The target is a bacterial DNA-binding transcriptional regulator of the XRE family, represented here by its helix-turn-helix domain. The site combines the helix near its N-terminus, a loop leading into a later helix, and its C-terminal end. The binder is a nanobody.

Target sequence: MEKEPVLKAFGQRVRELRKKRNMSQEQLADLAGVHRTYIGMIERAEKNITLCNIERIAKALEVNIKDLF

Starting nanobody: QVQLQESGGGLVQAGGSLRLSCAASGRTSIIIAMGWYRQAPGKEREFVATITRVGITVYADSVKGRFTISRDNAKNTVYLQMNSLKPEDTAVYYCAAETLRFIGGELILSGRSYYWGQGTQVTVSS

Here is the predicted structure of the unmutated complex.
């Protein structure tokens, strides 16, 4: 069964922005204050996202929430 | 709150092309992605393609390389260019607009956060 399209799109966008900043998944996780494996799971669309974690990731990437979609 | 109008469906021979359009109106600022689903007779509605506000595209494996989704933000309109059409692509194609909604702090998935068009028939003859 294919993963939800919105989760796939979100994961691709996070990866894109992270790589533009030359950050590892662990570096972004540390800056966002989430578990060190969370970014990897998000980028692979393996985990649903929460509003709080979207806000943490947006802040760490220095973008607005809307820029992640 | 959001209204979607599809156009561009019709009858085409296998190997041919069609271009679907979907224009959004109403509260379009709440839309984070727009895309297409399709439903063939006797089957469940299935995902075809979506494009996000920032231009990230996702395609179903069955249409990759043949279908291209694009967006004109100024017109709140998305397009589905369908090339190399097969009889298996015959279906009603529904435009879908996804919004962000959360329950218990988690994102709502799978259609409950979507607005839907009325559908446009695509028929591919052999």
């Amino acid at each position: 069964m294919e993963k939800e399209p919105v989760l796939k799109a979100f994961g691709q966008r996070v990866r894109e922005l992270r790589k533009k900043r030359n950050m590892s998944q662990e570096q972004l996780a540390d800056l966002a204050g989430v578990h060190r494996t969370y970014i990897g799971m998000i980028e692979r669309a393996e985990k649903n996202i929460t509003l709080c974690n979207i806000e943490r990731i947006a802040k760490a990437l220095e973008v607005n929430i809307k820029d992640l979609f | 709150q959001v209204q979607l109008q599809e156009s561009g469906g019709g009858l085409v021979q296998a190997g041919g092309s069609l271009r679907l359009s979907c224009a959004a109106s109403g509260r379009t600022s709440i839309i984070i992605a727009m895309g297409w689903y399709r439903q063939a007779p006797g089957k469940e509605r299935e995902f075809v393609a979506t494009i996000t506000r920032v231009g990230i595209t996702v395609y179903a494996d069955s249409v990759k390389g043949r279908f291209t989704i694009s967006r004109d933000n100024a017109k709140n309109t998305v397009y589905l260019q369908m090339n190399s059409l097969k009889p298996e692509d015959t279906a009603v194609y529904y435009c879908a607009a996804e919004t962000l909604r959360f329950i218990g702090g988690e994102l709502i998935l799978s259609g409950r956060s979507y607005y839907w068009g009325q559908g446009t028939q695509v028929t591919v003859s052999s």

Numbering runs sequentially along each chain, without an antibody scheme. Every structure and outcome here is computed rather than measured.

In the starting model, the nanobody's CDR2 lies against target K8, A9, Q12 and R13 on the first helix and reaches the terminal F69, which CDR1 also touches. CDR3 covers target E4, V6 and L7 and follows the stretch from N48 to L51. Each mutant is built on and compared with the working design, the best sequence so far.

V58Y+F102Y scores far below the starting design. Beforehand, V58 in CDR2 rests on target K8 and A9, and F102 in CDR3 sits against the hydrophobic L51 and I54 of the target. Both positions become larger and gain a hydroxyl, but the mutant cannot be placed reliably on the target, and this pair alone cannot show which mutation is responsible.

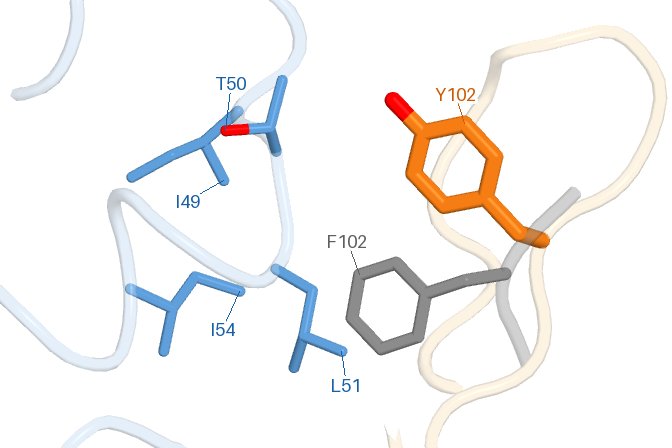
F102Y beside target I49, T50, L51 and I54, with the old side chain in gray, the new one in orange and target residues in blue. In every panel, a dashed line is a polar contact in that particular model; the discussion ignores those that don't recur across predictions.

I32V+I56V is a better predicted binder than the start and becomes the working design. Each mutation trims one carbon from a branched side chain. Position 32 in CDR1 still meets target F69, and position 56 in CDR2 still meets target A9, Q12 and R13. Valine may fit more comfortably at either spot, but the unchanged contacts do not explain the gain or tell the two apart.

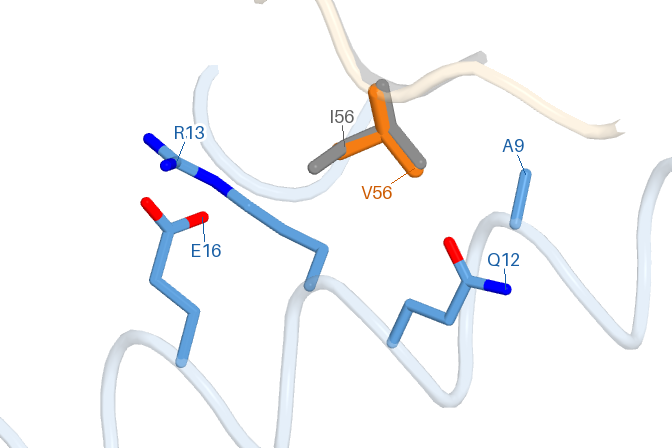
I56V with target A9, Q12, R13 and E16.

V32Y scores below the working design. The tyrosine keeps the contact with target F69, reaches V6 and hydrogen bonds to the backbone of V6 and F10. Meanwhile, binder T52 loses touch with F69, and binder L107 picks up target I54 and F69. The large ring may disturb the packing around F69 by more than its new bonds repay.

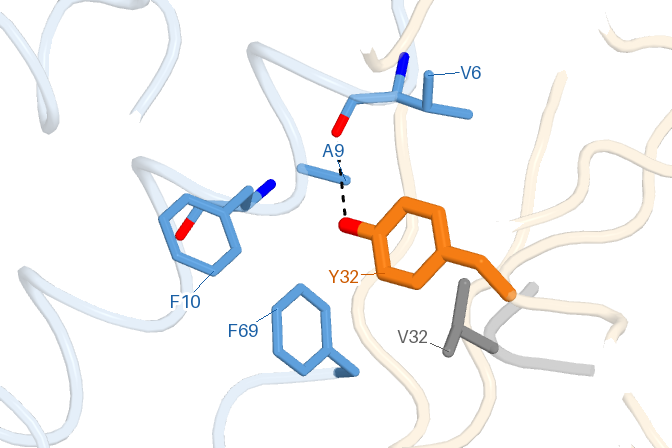
V32Y among target V6, A9, F10 and F69.

L109N gives a much poorer predicted binder. The CDR3 leucine lies against target E4, L7 and N48, whereas the asparagine mutant has no dependable modelled position on the target. The two side chains are similar in size, so the likely problem is polarity: an amide needs hydrogen-bond partners, which the side chain of target L7 cannot supply.

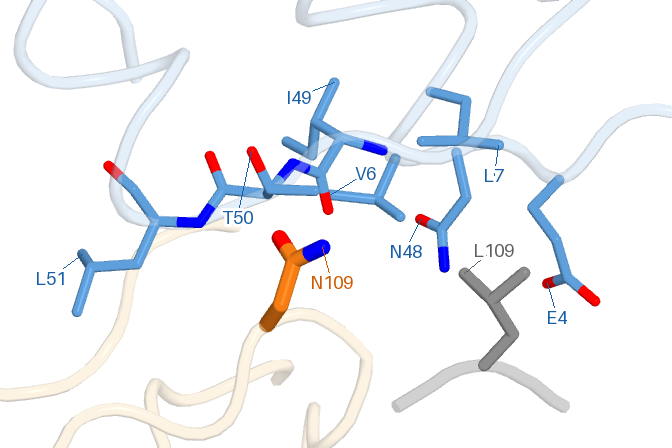
L109N laid onto the earlier design's pose, near target E4, L7, N48 and I49.

S110T scores above the working design and is carried forward. In CDR3, a hydrogen bond from the serine's backbone to target E4 gives way to threonine packing against target N48. Elsewhere, binder A33 now touches target V6, and binder R112 forms a salt bridge with E4. The added methyl group may settle the loop in a shape that favors these contacts.

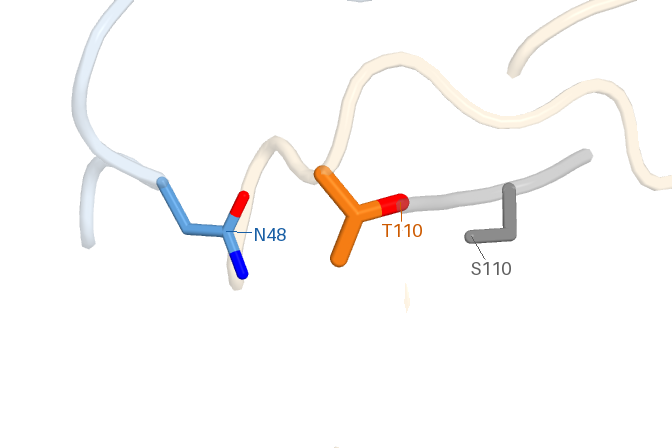
S110T next to target N48, with the old binder laid onto the new pose.

With R112S, the nanobody is a poorer predicted binder. The CDR3 arginine both lies against target E4 and pairs with its negative charge, while the short, neutral serine finds no lasting partner. The binder shifts, and although its L100 and F102 gain hydrophobic contacts, its L107 loses a backbone hydrogen bond with target L51. The salt bridge plausibly helps hold the loop in place.

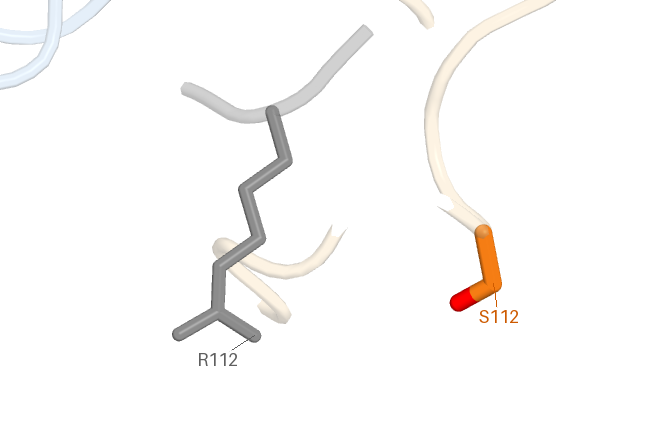
R112S, with the old binder laid onto the new pose and no target residue near enough to draw.

I108N scores far below the working design. Isoleucine at this CDR3 position leans on target N48 and T50, but asparagine makes no consistent contact. The binder again moves and loses the backbone bond between its L107 and target L51. Even beside polar target residues, a branched hydrophobic side chain seems useful, perhaps because it favors an extended backbone.

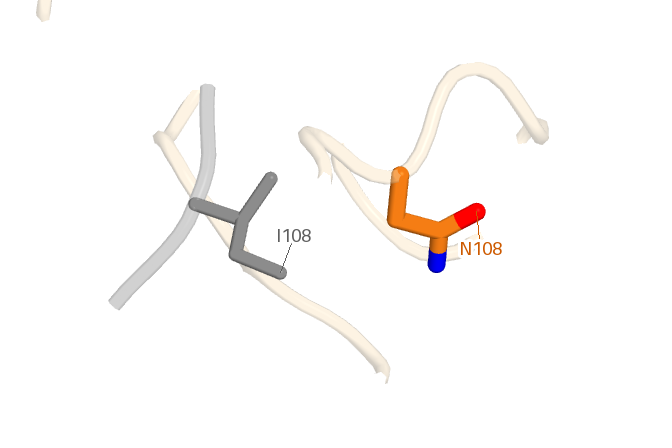
I108N, with the old binder overlaid on the new pose and no target residue within drawing range.

E98A is a far better predicted binder and becomes the working design. Both glutamate and alanine at this CDR3 position touch target V6, and no contacts change elsewhere. The likely explanation is the cost of burying charge. A carboxylate pressed against valine gives up water without gaining a partner, whereas alanine offers a small nonpolar surface.

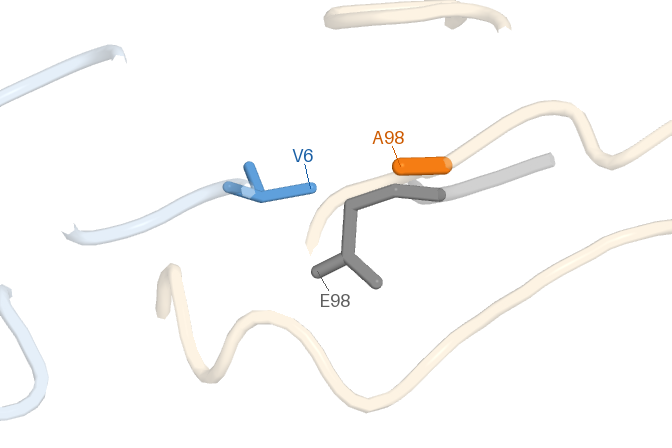
E98A beside target V6.

E106S+G111I scores far below the new working design. In CDR3, position 106 stays peripheral, grazing target T50 before and both I49 and T50 after. G111 just brushes target E4, V6 and L7, and isoleucine there holds no stable contact. Binder L107 also lets go of target L51, and binder I108 of target N48. This suggests a rearranged loop, to which either mutation could contribute.

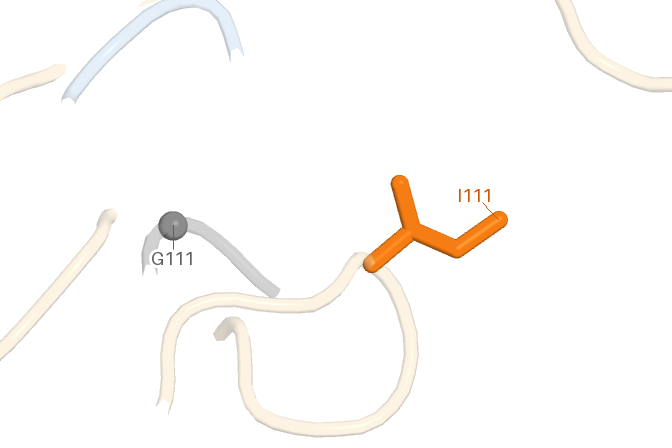
G111I, with the old binder laid onto the new pose and no target residue close enough to show.

V32P makes a poorer predicted binder. Proline touches target F69 as valine does, and binder I30 and R53 gain contacts with target F69 and K66, respectively. Binder L109, however, comes away from F69. Proline restricts the backbone and lacks an amide hydrogen, so it may reshape CDR1 at the expense of neighboring packing.

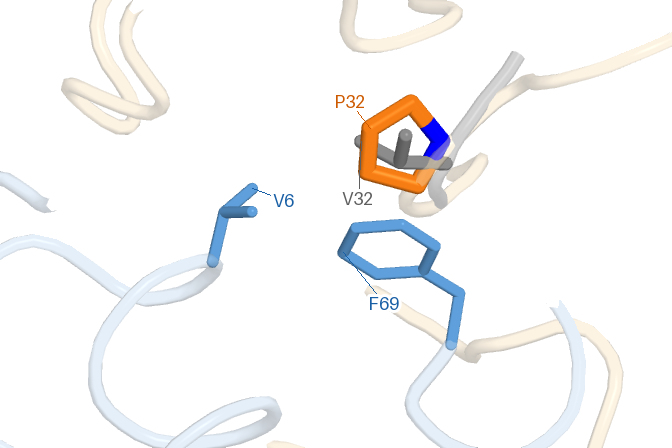
V32P with target V6 and F69.

V58E scores far below the working design. Valine covers target P5, K8 and A9, while glutamate gives up P5 and forms a salt bridge with K8. Over in CDR3, L107 and I108 lose their holds on target L51 and N48. A charge pair near solvent is often worth little, and here it apparently cannot replace a close nonpolar fit against the helix.

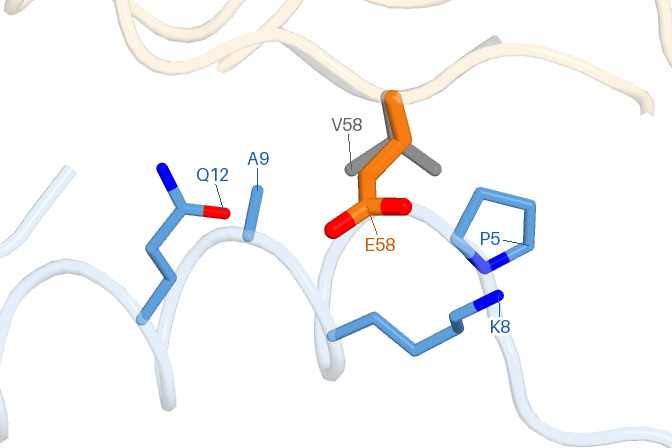
V58E facing target P5, K8, A9 and Q12.

R112F is a much poorer predicted binder. The phenylalanine lies against target E4, V6 and L7 but cannot make arginine's salt bridge. Binder Y114 gains a hydrogen bond to E4, while binder L109 loses target L7 and F10. The ring may be displacing that leucine. Taken with R112S, the result suggests that the positive charge matters at this position.

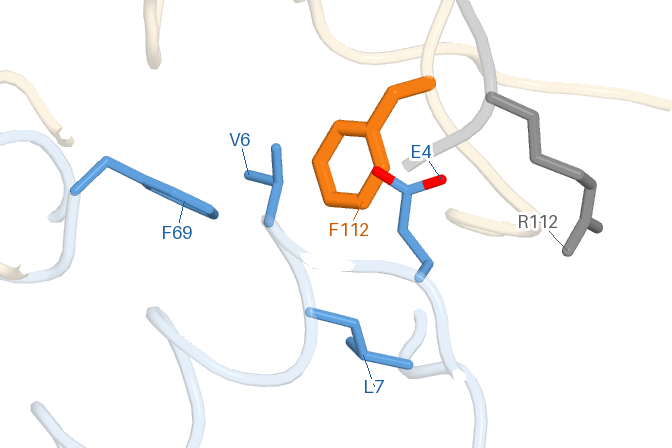
R112F near target E4, V6, L7 and F69, with the old binder laid onto the new pose.

G111Q scores far below the working design. Glycine's faint contacts with target E4, V6 and L7 disappear, and glutamine establishes nothing lasting in their place. The salt bridge from binder R112 to E4 is lost, as is the contact from binder A33 to V6. Glycine probably permits a turn or close approach that a side chain obstructs.

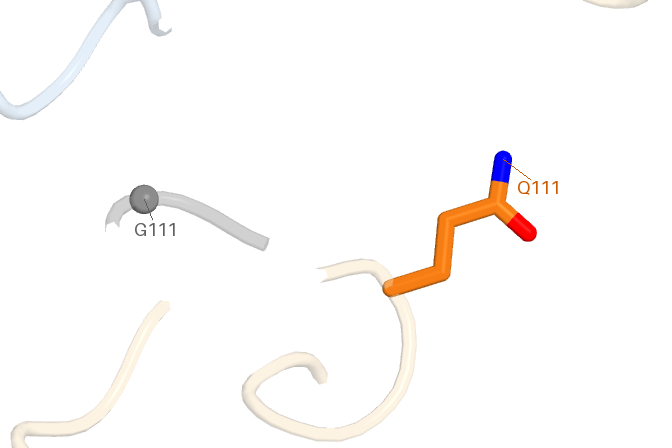
G111Q, with the old binder overlaid on the new pose and no target residue near enough to appear.

G111N+Y114T yields a far poorer predicted binder. The asparagine does engage the target, touching E4 and L7 and hydrogen bonding to the backbone of V6 and L7. Further along CDR3, threonine drops the tyrosine's contact with target V6. The two effects cannot be separated, but binder R112 loses its salt bridge and A33 its contact just as in G111Q, consistent with a need for glycine.

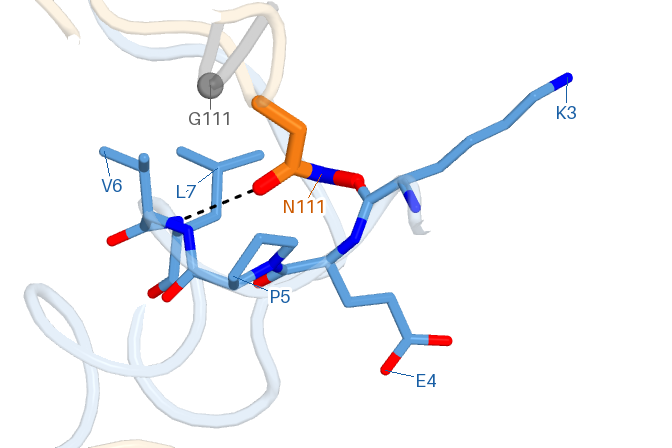
G111N alongside target K3, E4, P5, V6 and L7.

V54K scores far below the working design. This CDR2 position keeps its packing against target R13, D67 and F69, along with its backbone hydrogen bond to F69. Lysine adds a salt bridge with D67 but also brings its charge close to the positive R13. That repulsion may outweigh the new pairing, and the accompanying loss of binder L107's contacts with target L51 may add to the cost.

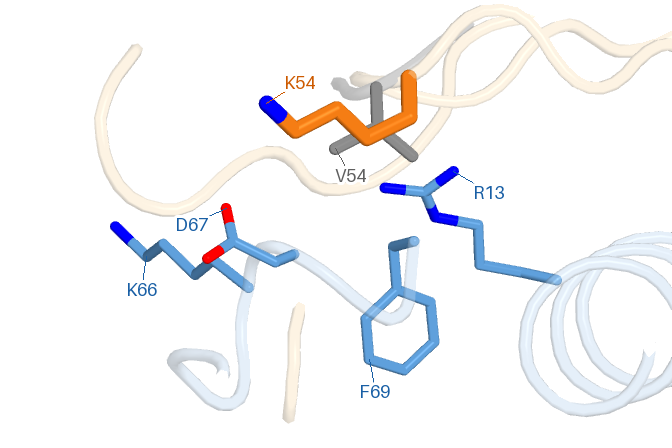
V54K among target R13, K66, D67 and F69.

A33F is a much poorer predicted binder. The CDR1 alanine touches only target V6, while phenylalanine extends to F10 and F69 as well. Those look like suitable partners, but binder L109 already occupies that surface, and it now loses target I49 and gains V6. Crowding is a plausible cause.

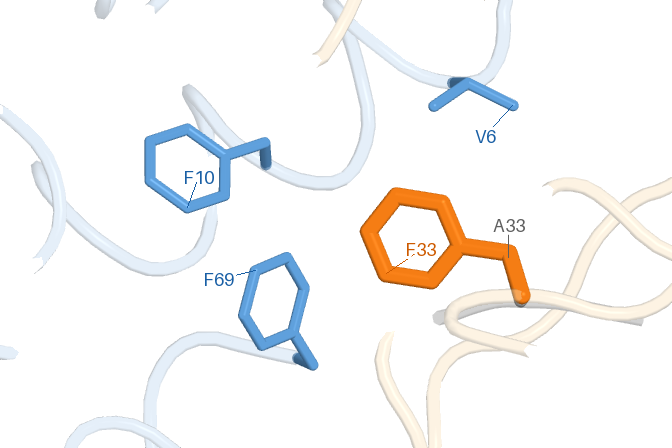
A33F with target V6, F10 and F69.

V58Y, this time on its own, scores far below the working design. Tyrosine retains target P5 and K8 and hydrogen bonds to K8, but it loses A9, and binder L109 loses target I49. As with glutamate, a polar link to K8 does not seem to make up for valine's compact fit. This mutation could account for the result of V58Y+F102Y, although the background differs and F102Y is untested alone.

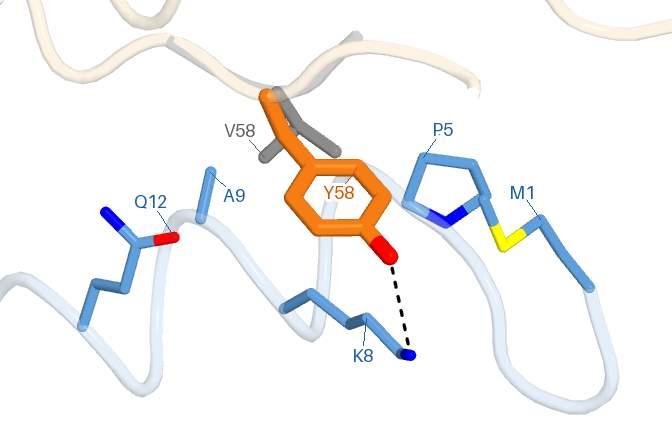
V58Y facing target M1, P5, K8, A9 and Q12.

The best design of the series carries I32V+I56V+E98A+S110T. It is a far better predicted binder than the start, and its interface is modelled with confidence.

Final nanobody: QVQLQESGGGLVQAGGSLRLSCAASGRTSIIVAMGWYRQAPGKEREFVATITRVGVTVYADSVKGRFTISRDNAKNTVYLQMNSLKPEDTAVYYCAAATLRFIGGELILTGRSYYWGQGTQVTVSS

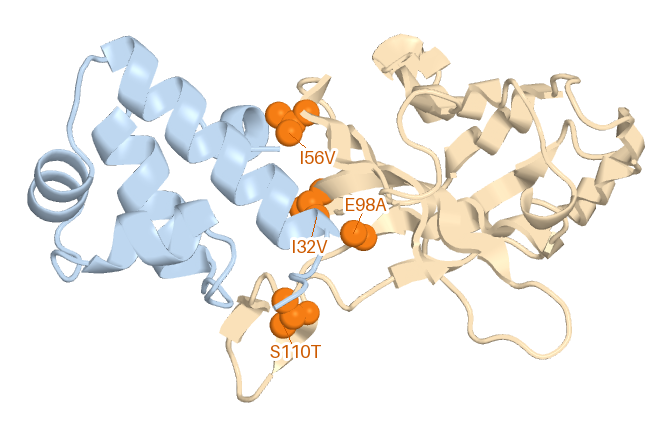
The whole final complex, with the target in pale blue, the binder in pale orange and the side chains that differ from the start as orange spheres.

Along the target's first helix and C-terminus, the predictions favor small, nonpolar binder side chains. Alanines at 33 and 98 suit target V6, which binder Y114 also touches. Valines at 56 and 58 follow the helix, and valines at 32 and 54 meet target F69, with V54 adding a backbone hydrogen bond.

In CDR3, they favor a hydrophobic run of L107, I108 and L109. The two leucines pair backbone to backbone with target L51 and I49, and L109 rests its side chain against target L7, F10, I49 and F69. Next come threonine at 110 against target N48, glycine at 111, and arginine at 112 to pair with target E4.

The predictions argue against charge at binder positions 54, 58 and 98, aromatic rings at 32, 33, 58 and 112, proline at 32, asparagine at 108 or 109, and replacing the glycine at 111. On this modelled surface, an extra hydrogen bond or salt bridge seldom pays if it disturbs the close packing around it.